The starting design is a 63-residue minibinder with three helices, which lies against its target, a thioredoxin domain-containing protein from Paenibacillus, mainly along helix 2.

Target sequence: MRKHPAFRRLTMGSVTVIELTEEDLIRKVGEREGEFAVLVYTPLCGTCKLALRMFGIVSEAIPGMAVYQCNINFAPMAVRTWNLTTVPSVLLFNEGQLIDRLNRIQSVDALFRFFKRETNGDT

Starting binder sequence: MEEIIRELEEAIKNDDADESDYELIKSMIQFLELHMLKDEKSKRYYRRLKKLLKEYEKKRAKQ

Co-folded model of the target and the binder:
């Protein structure tokens, strides 16, 4: 018998970032979905594990922000479309447009500030 | 955040923590100090992380 909703309320499982395929990402942009963020990574990238964990922490700290991850080894069209030359990086999309990117994920605070500034203006 | 802290606690307990874990602990502590110290859950996370940092640094000093 599997565990159910009570287990989901525990904070231990709330740091989950949904994996997007390239097709899913392109579709979300083409459909002009509201604000969302994507961490682009590769599995063999030494700093990507740390970045994924930081990304998960910040997503929990800013409820309502839709967050995803994408393995660019399987995303050649995305790489070309958005010039994805650096991993790990965070891409911020809104209503069909890439509106910002962060190519150096130095700390949880730096990532948090990146997200907060977009909701209030430019940086 | 609870799950990540539990993973870090297990890694340190089993002497499996690495530099990535150390950097993450420091980064989480900094974040909590800057943004979240008014909430009891965040204060408990902060105390747990501070304990982990001290334990890891103590083990490194013995090497």
């Amino acid at each position: 018998m599997r565990k159910h909703p009570a287990f989901r309320r525990l904070t231990m499982g709330s740091v989950t970032v949904i994996e997007l395929t390239e097709e899913d990402l392109i579709r979300k942009v083409g459909e002009r979905e509201g604000e969302f963020a994507v961490l682009v990574y590769t599995p063999l990238c030494g700093t990507c594990k740390l970045a994924l964990r930081m990304f998960g922490i910040v997503s929990e700290a800013i409820p309502g922000m839709a967050v995803y991850q994408c393995n660019i080894n399987f995303a050649p069209m995305a790489v070309r479309t958005w010039n994805l030359t650096t991993v790990p990086s965070v891409l911020l999309f809104n209503e069909g447009q890439l509106i910002d990117r962060l190519n150096r994920i130095q700390s949880v605070d730096a990532l948090f500030r990146f997200f907060k500034r977009e909701t209030n203006g430019d940086t | 955040m609870e799950e990540i802290i539990r993973e870090l606690e297990e890694a340190i307990k089993n002497d499996d923590a690495d530099e990535s874990d150390y950097e993450l602990i420091k980064s989480m502590i900094q974040f909590l100090e800057l943004h979240m110290l008014k909430d009891e859950k965040s204060k408990r996370y902060y105390r747990r992380l501070k304990k982990l940092l001290k334990e890891y640094e103590k083990k490194r000093a013995k090497q």

All structures and binding effects described here are computed predictions, and none is measured.

On binder helix 2, D21 forms a salt bridge with target R53, L24 rests on target L50 and R53, and S27 hydrogen-bonds to the backbone of target V108. Further along, M28 meets target I57, F31 sits against target A61, V108 and F112, and L34 touches target D109. Binder H35 hydrogen-bonds to that aspartate and leans on target F112.

Near the binder's N terminus, M1 makes a backbone hydrogen bond to target E60. On helix 1, I4 contacts target V15 and I57, while E7 pairs with target R53. Below, residues belong to the binder unless marked as the target's.

## Candidate 1

What do E2->L and R6->Y in helix 1 do alongside S27->H and M28->R in helix 2?

Prediction: A large loss, with no reliable pose. E2 and R6 have no steady contacts to lose, whereas S27 bonds to the target backbone and M28 covers target I57. A bulky ring and a charge may fit these sites poorly, though neither is tested alone.

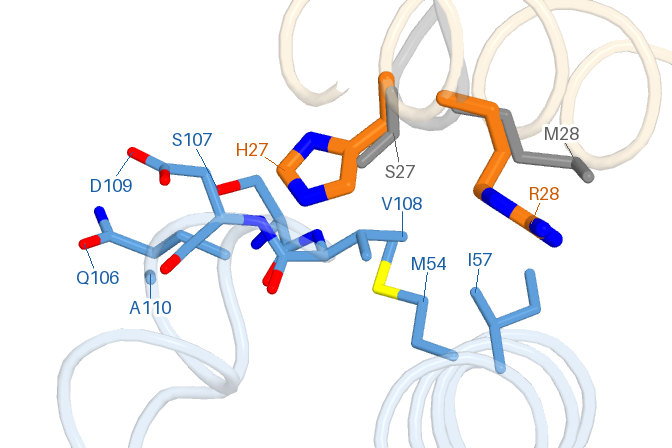
S27->H and M28->R laid onto the earlier pose near target I57 and V108, with old side chains gray, new ones orange and target residues blue. The close-ups each come from a single predicted structure, whose polar contacts are dashed; only those that persist from model to model count as bonds in the text.

## Candidate 2

How does the design fare with I4->E in helix 1 and K62->A in helix 3?

Prediction: The modelled interface improves. Position 4 trades nonpolar contact with target V15 and I57 for a salt bridge to target R53, while E7 loses its own bridge. Position 62 stays off the interface, so E4 may be the better-placed partner for the arginine, though its effect is not isolated. Both substitutions carry forward.

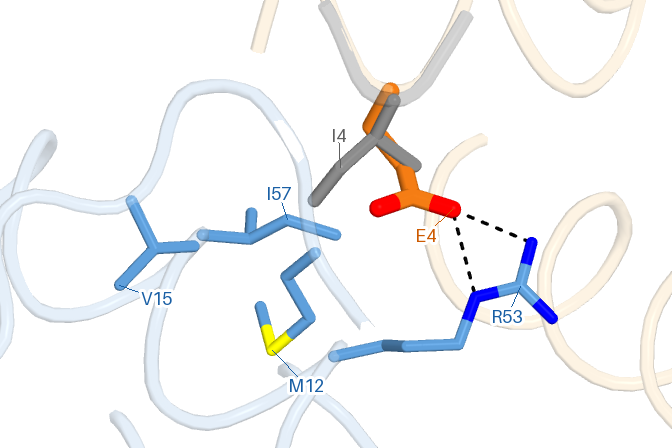
I4->E with target V15, R53 and I57.

## Candidate 3

What follows from E3->Q, E4->Q and L8->D in helix 1, plus L34->Q in helix 2?

Prediction: These are expected to hurt badly, and the binder's placement becomes uncertain. In the best design so far, E3 touches target S14, E4 pairs with target R53, L8 grazes that arginine and L34 meets target D109. Neutralizing E4 and replacing leucines with polar residues could both contribute.

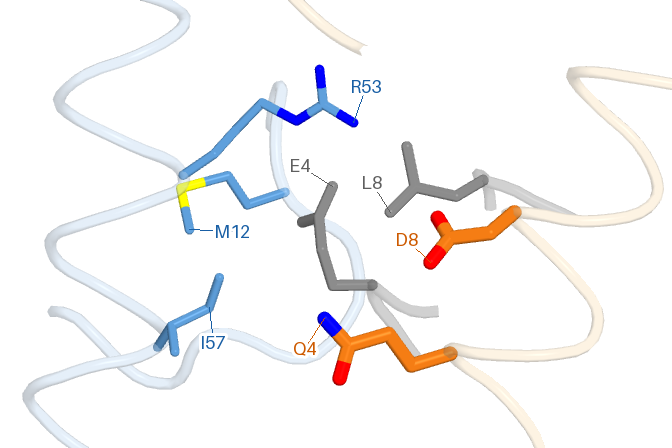
E4->Q and L8->D laid onto the earlier pose near target R53 and I57.

## Candidate 4

What happens with E23->I and Q30->E, both in helix 2?

Prediction: A gain, and both substitutions are kept. Where E23 only brushes target L50, I23 settles against it. Q30 lightly touches target S107 and D109, and E30 brings a like charge close to that aspartate. The added hydrophobic contact plausibly outweighs any repulsion.

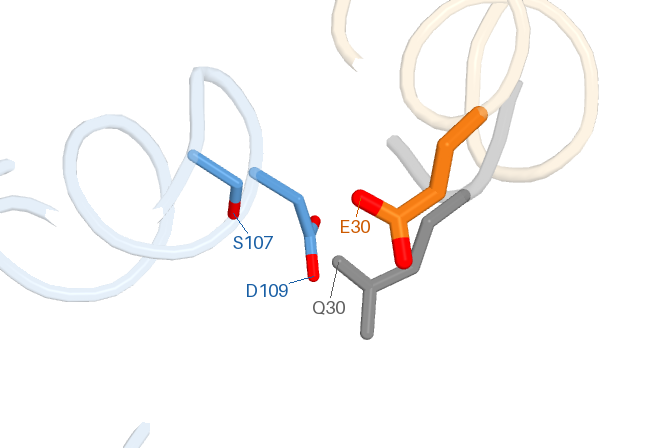
Q30->E beside target S107 and D109.

## Candidate 5

How does the interface respond to L8->F in helix 1 and S27->D in helix 2?

Prediction: The modelled interface deteriorates sharply. Position 8 still only grazes target R53. D27 keeps serine's contact with target S107 and its backbone bond to target V108, and also presses against that valine. No lost contact explains the result, although partly burying a carboxylate may be costly.

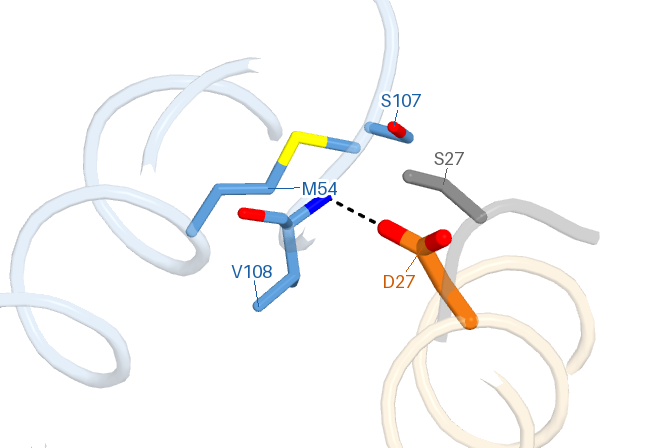
S27->D among target M54, S107 and V108.

## Candidate 6

What is the effect of M1->R at the N terminus with S27->G in helix 2?

Prediction: The predicted effect is strongly negative, and no dependable pose emerges. M1 bonds to target E60 through backbone, which arginine could in principle preserve. Glycine lacks the hydroxyl that serine offers target V108 and tends to destabilize helices, making it the likelier cause.

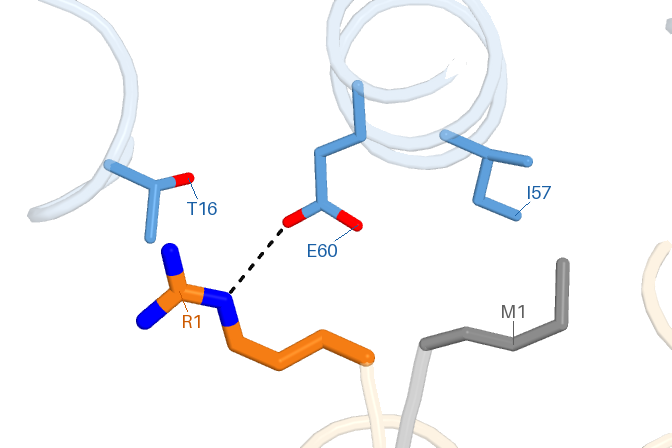
M1->R near target T16, I57 and E60.

## Candidate 7

Do D21->N and L24->A in helix 2 help or hurt?

Prediction: They are expected to hurt greatly, leaving the pose unresolved. Asparagine lacks the charge with which D21 pairs with target R53, and alanine has little of the bulk that L24 lays over target L50 and R53. Either could account for the loss.

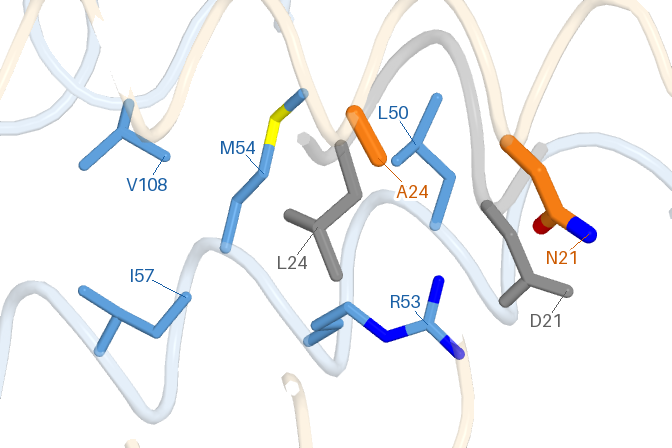
L24->A and D21->N by target L50 and R53.

## Candidate 8

What comes of E7->D in helix 1 together with L24->W in helix 2?

Prediction: A large predicted loss, without a trustworthy pose. E7 no longer has a steady target contact, so suspicion falls on position 24. A broad, rigid tryptophan may not fit where leucine lies against target L50 and R53.

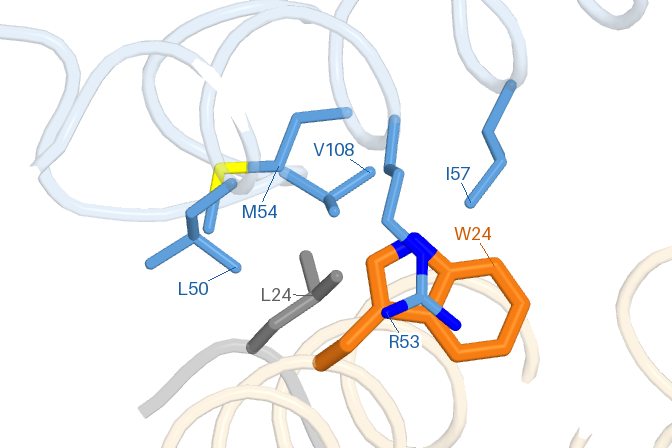
L24->W with target L50, R53, M54 and I57.

## Candidate 9

How do S27->F and E30->R in helix 2 affect the design?

Prediction: The effect is heavily negative, and the binder cannot be placed reliably. Arginine would remove the like-charge pairing of E30 with target D109. Phenylalanine, however, cannot make serine's side-chain hydrogen bond to target V108 and needs far more room, which may overwhelm any benefit.

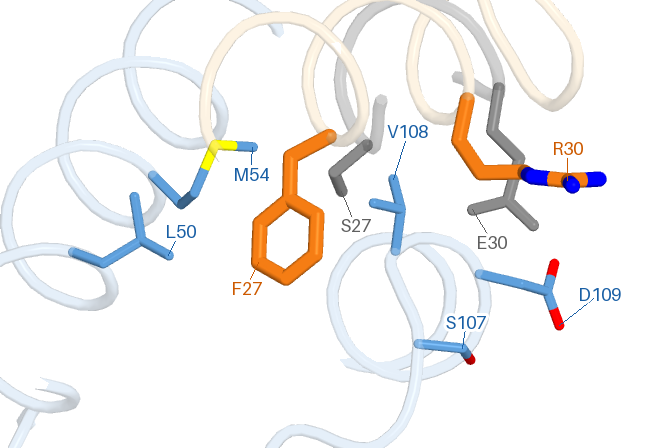
S27->F and E30->R near target S107, V108 and D109.

## Candidate 10

What if helix 1 takes E3->W and R6->Y, and helix 2 takes D21->Q and F31->Q?

Prediction: A steep loss, with no settled pose. E3 and R6 make no steady contact in the best design so far. The likelier costs are removing the charge that pairs D21 with target R53 and the F31 ring that covers target A61, V108 and F112.

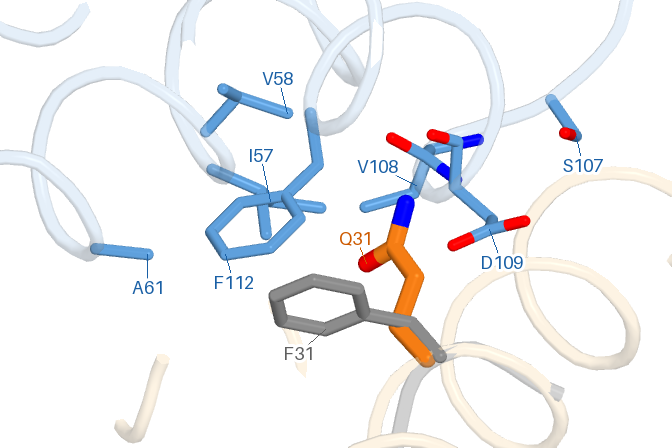
F31->Q laid onto the earlier pose near target A61, V108 and F112.

## Candidate 11

Where do M28->L and F31->V in helix 2 leave the design?

Prediction: The pair is expected to hurt severely, and the pose is uncertain. Both positions stay hydrophobic, which suggests that shape matters too. Leucine may not follow methionine's path to target I57, and valine may be too short to span target A61, V108 and F112.

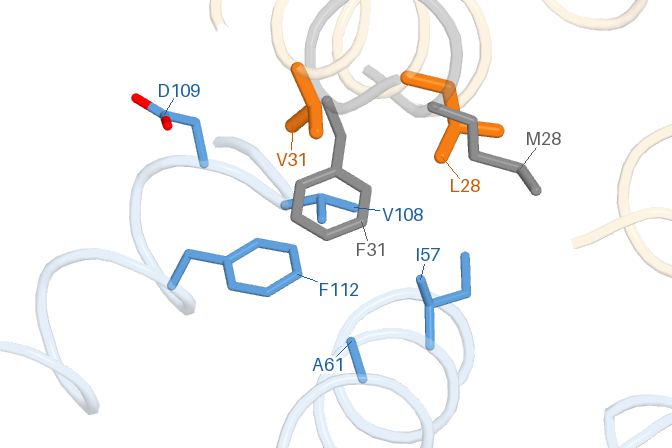
F31->V and M28->L with target I57, A61, V108 and F112.

## Candidate 12

What results from E3->K, R6->A and L8->Y in helix 1, with L24->D in helix 2?

Prediction: A strongly negative effect, with no credible placement. Of the replaced helix 1 residues, only L8 even skims the target, at its R53. Aspartate at 24 puts a charge where leucine covers target L50, a possible penalty despite the nearby arginine.

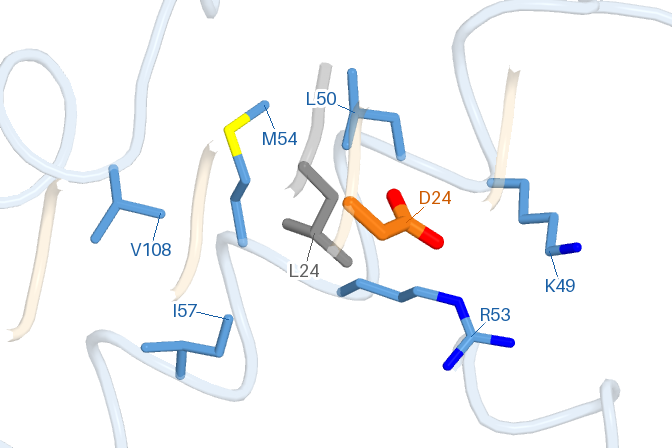
L24->D beside target K49, L50 and R53.

## Candidate 13

How do D21->Y and M28->T in helix 2 play out?

Prediction: The modelled interface deteriorates greatly. Y21 hydrogen-bonds to target R53 and lies against it, but the salt bridge is gone. T28 still reaches target I57, with a smaller, more polar side chain than methionine. Keeping the same partners is apparently not enough when the chemistry changes.

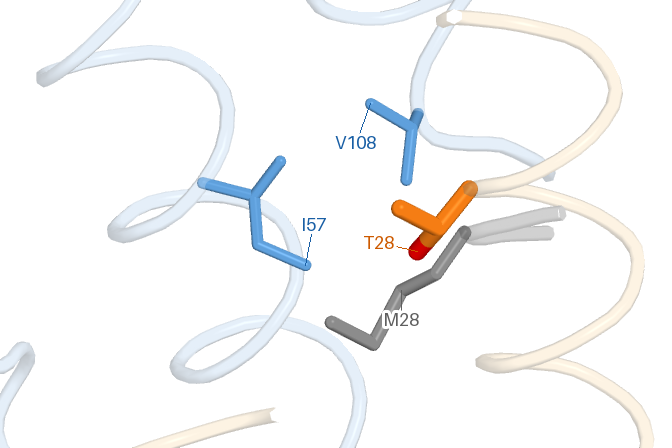
M28->T near target I57 and V108.

## Candidate 14

What about E3->A in helix 1, D16->E in a loop, S20->D in helix 2 and S42->G in helix 3?

Prediction: The predicted effect is positive, and all four carry forward. A3 rests on target S14, where E3 has no steady contact. D20 touches target L50 as serine does, and positions 16 and 42 stay off the target. The alanine contact may help, as may extra negative charge near target R53, but no substitution can be credited alone.

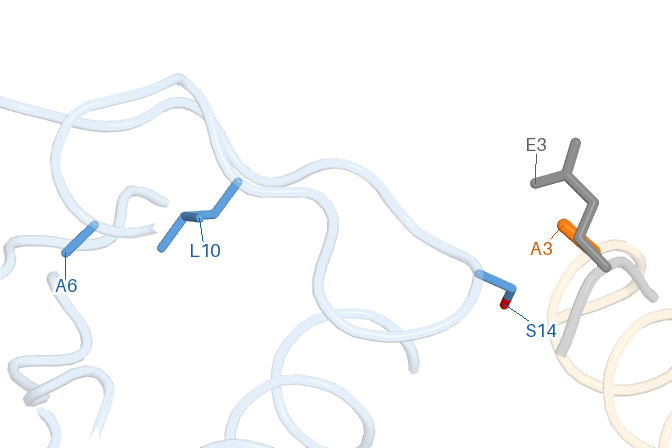
E3->A with target A6, L10 and S14.

## Candidate 15

What does E7->H in helix 1 do with D20->V, E30->Y and F31->W in helix 2?

Prediction: A large loss. Position 7 shifts its faint contact from target G13 to target R53, and V20 still meets target L50. Y30 sits more fully on target D109, which W31 also reaches while keeping phenylalanine's partners. These contacts do not explain the loss.

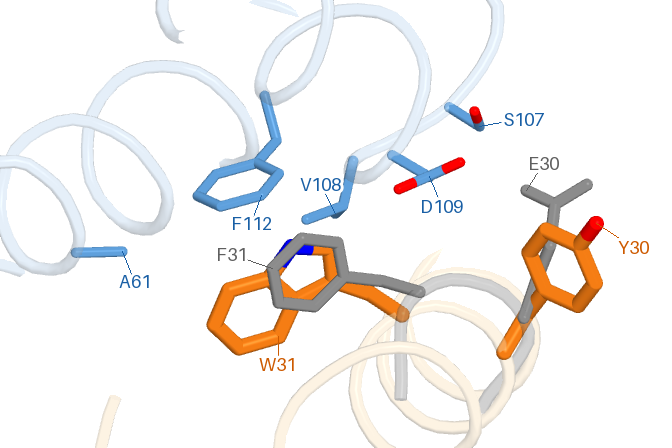
F31->W and E30->Y by target A61, V108, D109 and F112.

## Candidate 16

How does E7->L in helix 1 combine with D21->E, S27->D and F31->L in helix 2?

Prediction: The modelled interface deteriorates markedly, and the pose shifts. Position 7 stops brushing target G13, while E21 preserves the bridge to target R53. D27 keeps the backbone bond and presses on target S107 and V108. L31 retains target V108 and F112 but loses target A61, which binder M36 now touches. A buried charge at 27 or the missing ring at 31 could be responsible.

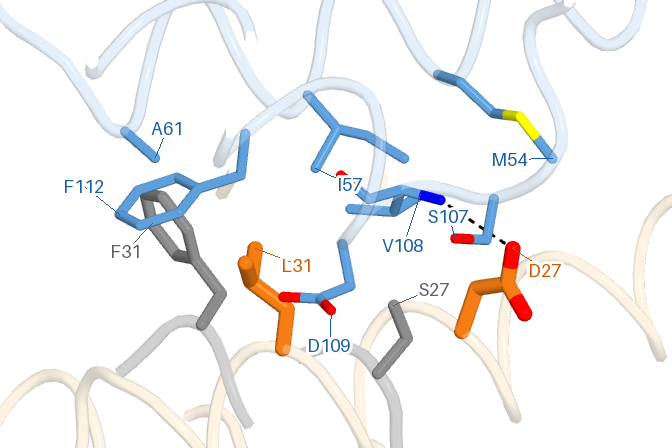
F31->L and S27->D among target A61, S107, V108 and F112.

## Candidate 17

Do D20->M and L34->M in helix 2 help or hurt?

Prediction: They are expected to hurt. The methionines keep the existing contacts with target L50 and D109, respectively, but the unchanged L24 loses its contact with target I57. The helix may sit a little differently as a result of the substitutions.

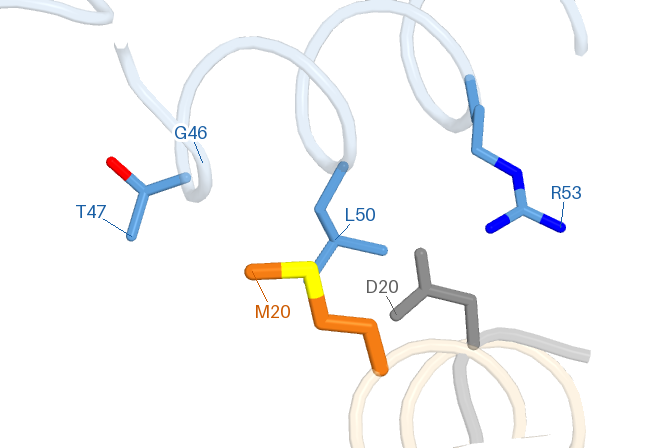
D20->M near target T47, L50 and R53.

## Candidate 18

What happens when A3->S in helix 1 joins D20->I, I23->M and S27->I in helix 2?

Prediction: A major predicted loss, with no reliable pose. Beforehand, A3 touches target S14, and D20 and I23 both meet target L50. Isoleucine at 27 replaces the hydroxyl serving target V108 with branched bulk, a plausible cause given the other results at this position.

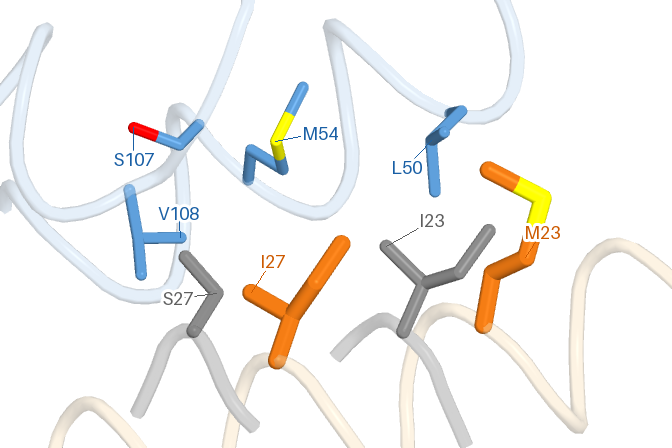
S27->I and I23->M with target L50, M54, S107 and V108.

## Candidate 19

What is the effect of I5->V in helix 1 and R60->K in helix 3?

Prediction: The predicted effect is roughly neutral. Neither position has a steady target contact before or after, and both substitutions conserve the side chain's character. The best design so far stays as it is.

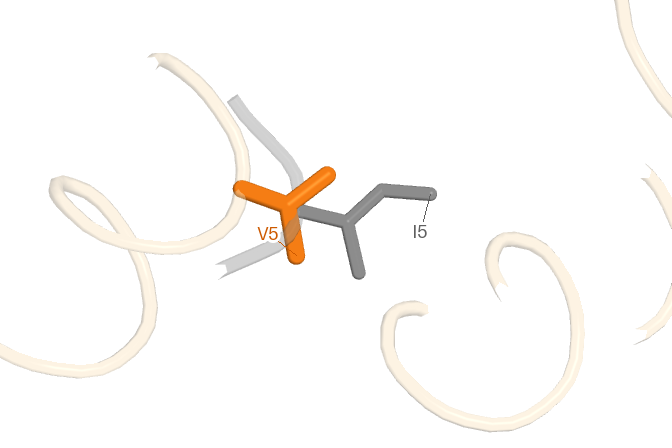
I5->V, with no target residue close enough to be drawn.

## The resulting design

Candidate 14 is the best overall, with a confidently modelled interface and a large predicted gain over the start. It carries E3->A, I4->E, D16->E, S20->D, E23->I, Q30->E, S42->G and K62->A.

Final binder sequence: MEAEIRELEEAIKNDEADEDDYILIKSMIEFLELHMLKDEKGKRYYRRLKKLLKEYEKKRAAQ

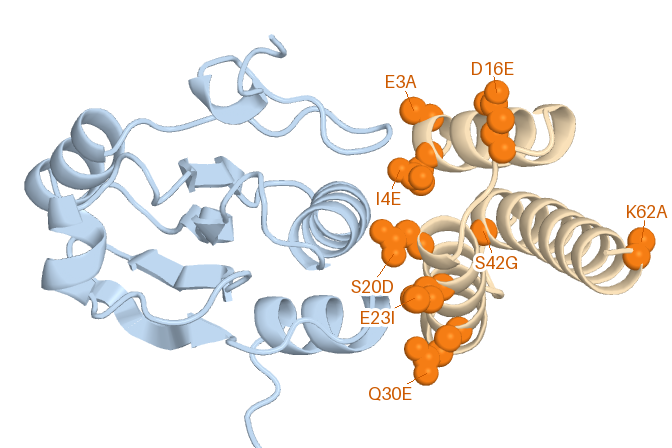
The whole final complex, with the target pale blue, the binder pale orange and side chains that differ from the start as orange spheres.

Because every candidate changes several residues, preferences at single positions are inferences. The predictions favor a hydrophobic face on binder helix 2: isoleucine at 23 against target L50, leucine at 24 across target L50, R53 and I57, methionine at 28 on target I57, and phenylalanine at 31 over target A61, V108 and F112. L34 and H35 complete this face at target D109.

Around that face, they favor acidic side chains at 4 and 21 to pair with target R53, and a small, uncharged hydrogen-bond donor, serine, at 27 for the backbone of target V108. At the edges, the best design has M1 bonded to target E60, A3 on target S14 and D20 beside target L50.

The predictions argue against neutralizing 4 or 21, replacing D20 with a hydrophobic residue, putting bulk, charge or glycine at 27, and changing the size, shape or polarity of 24, 28 or 31, even when the replacement is also hydrophobic.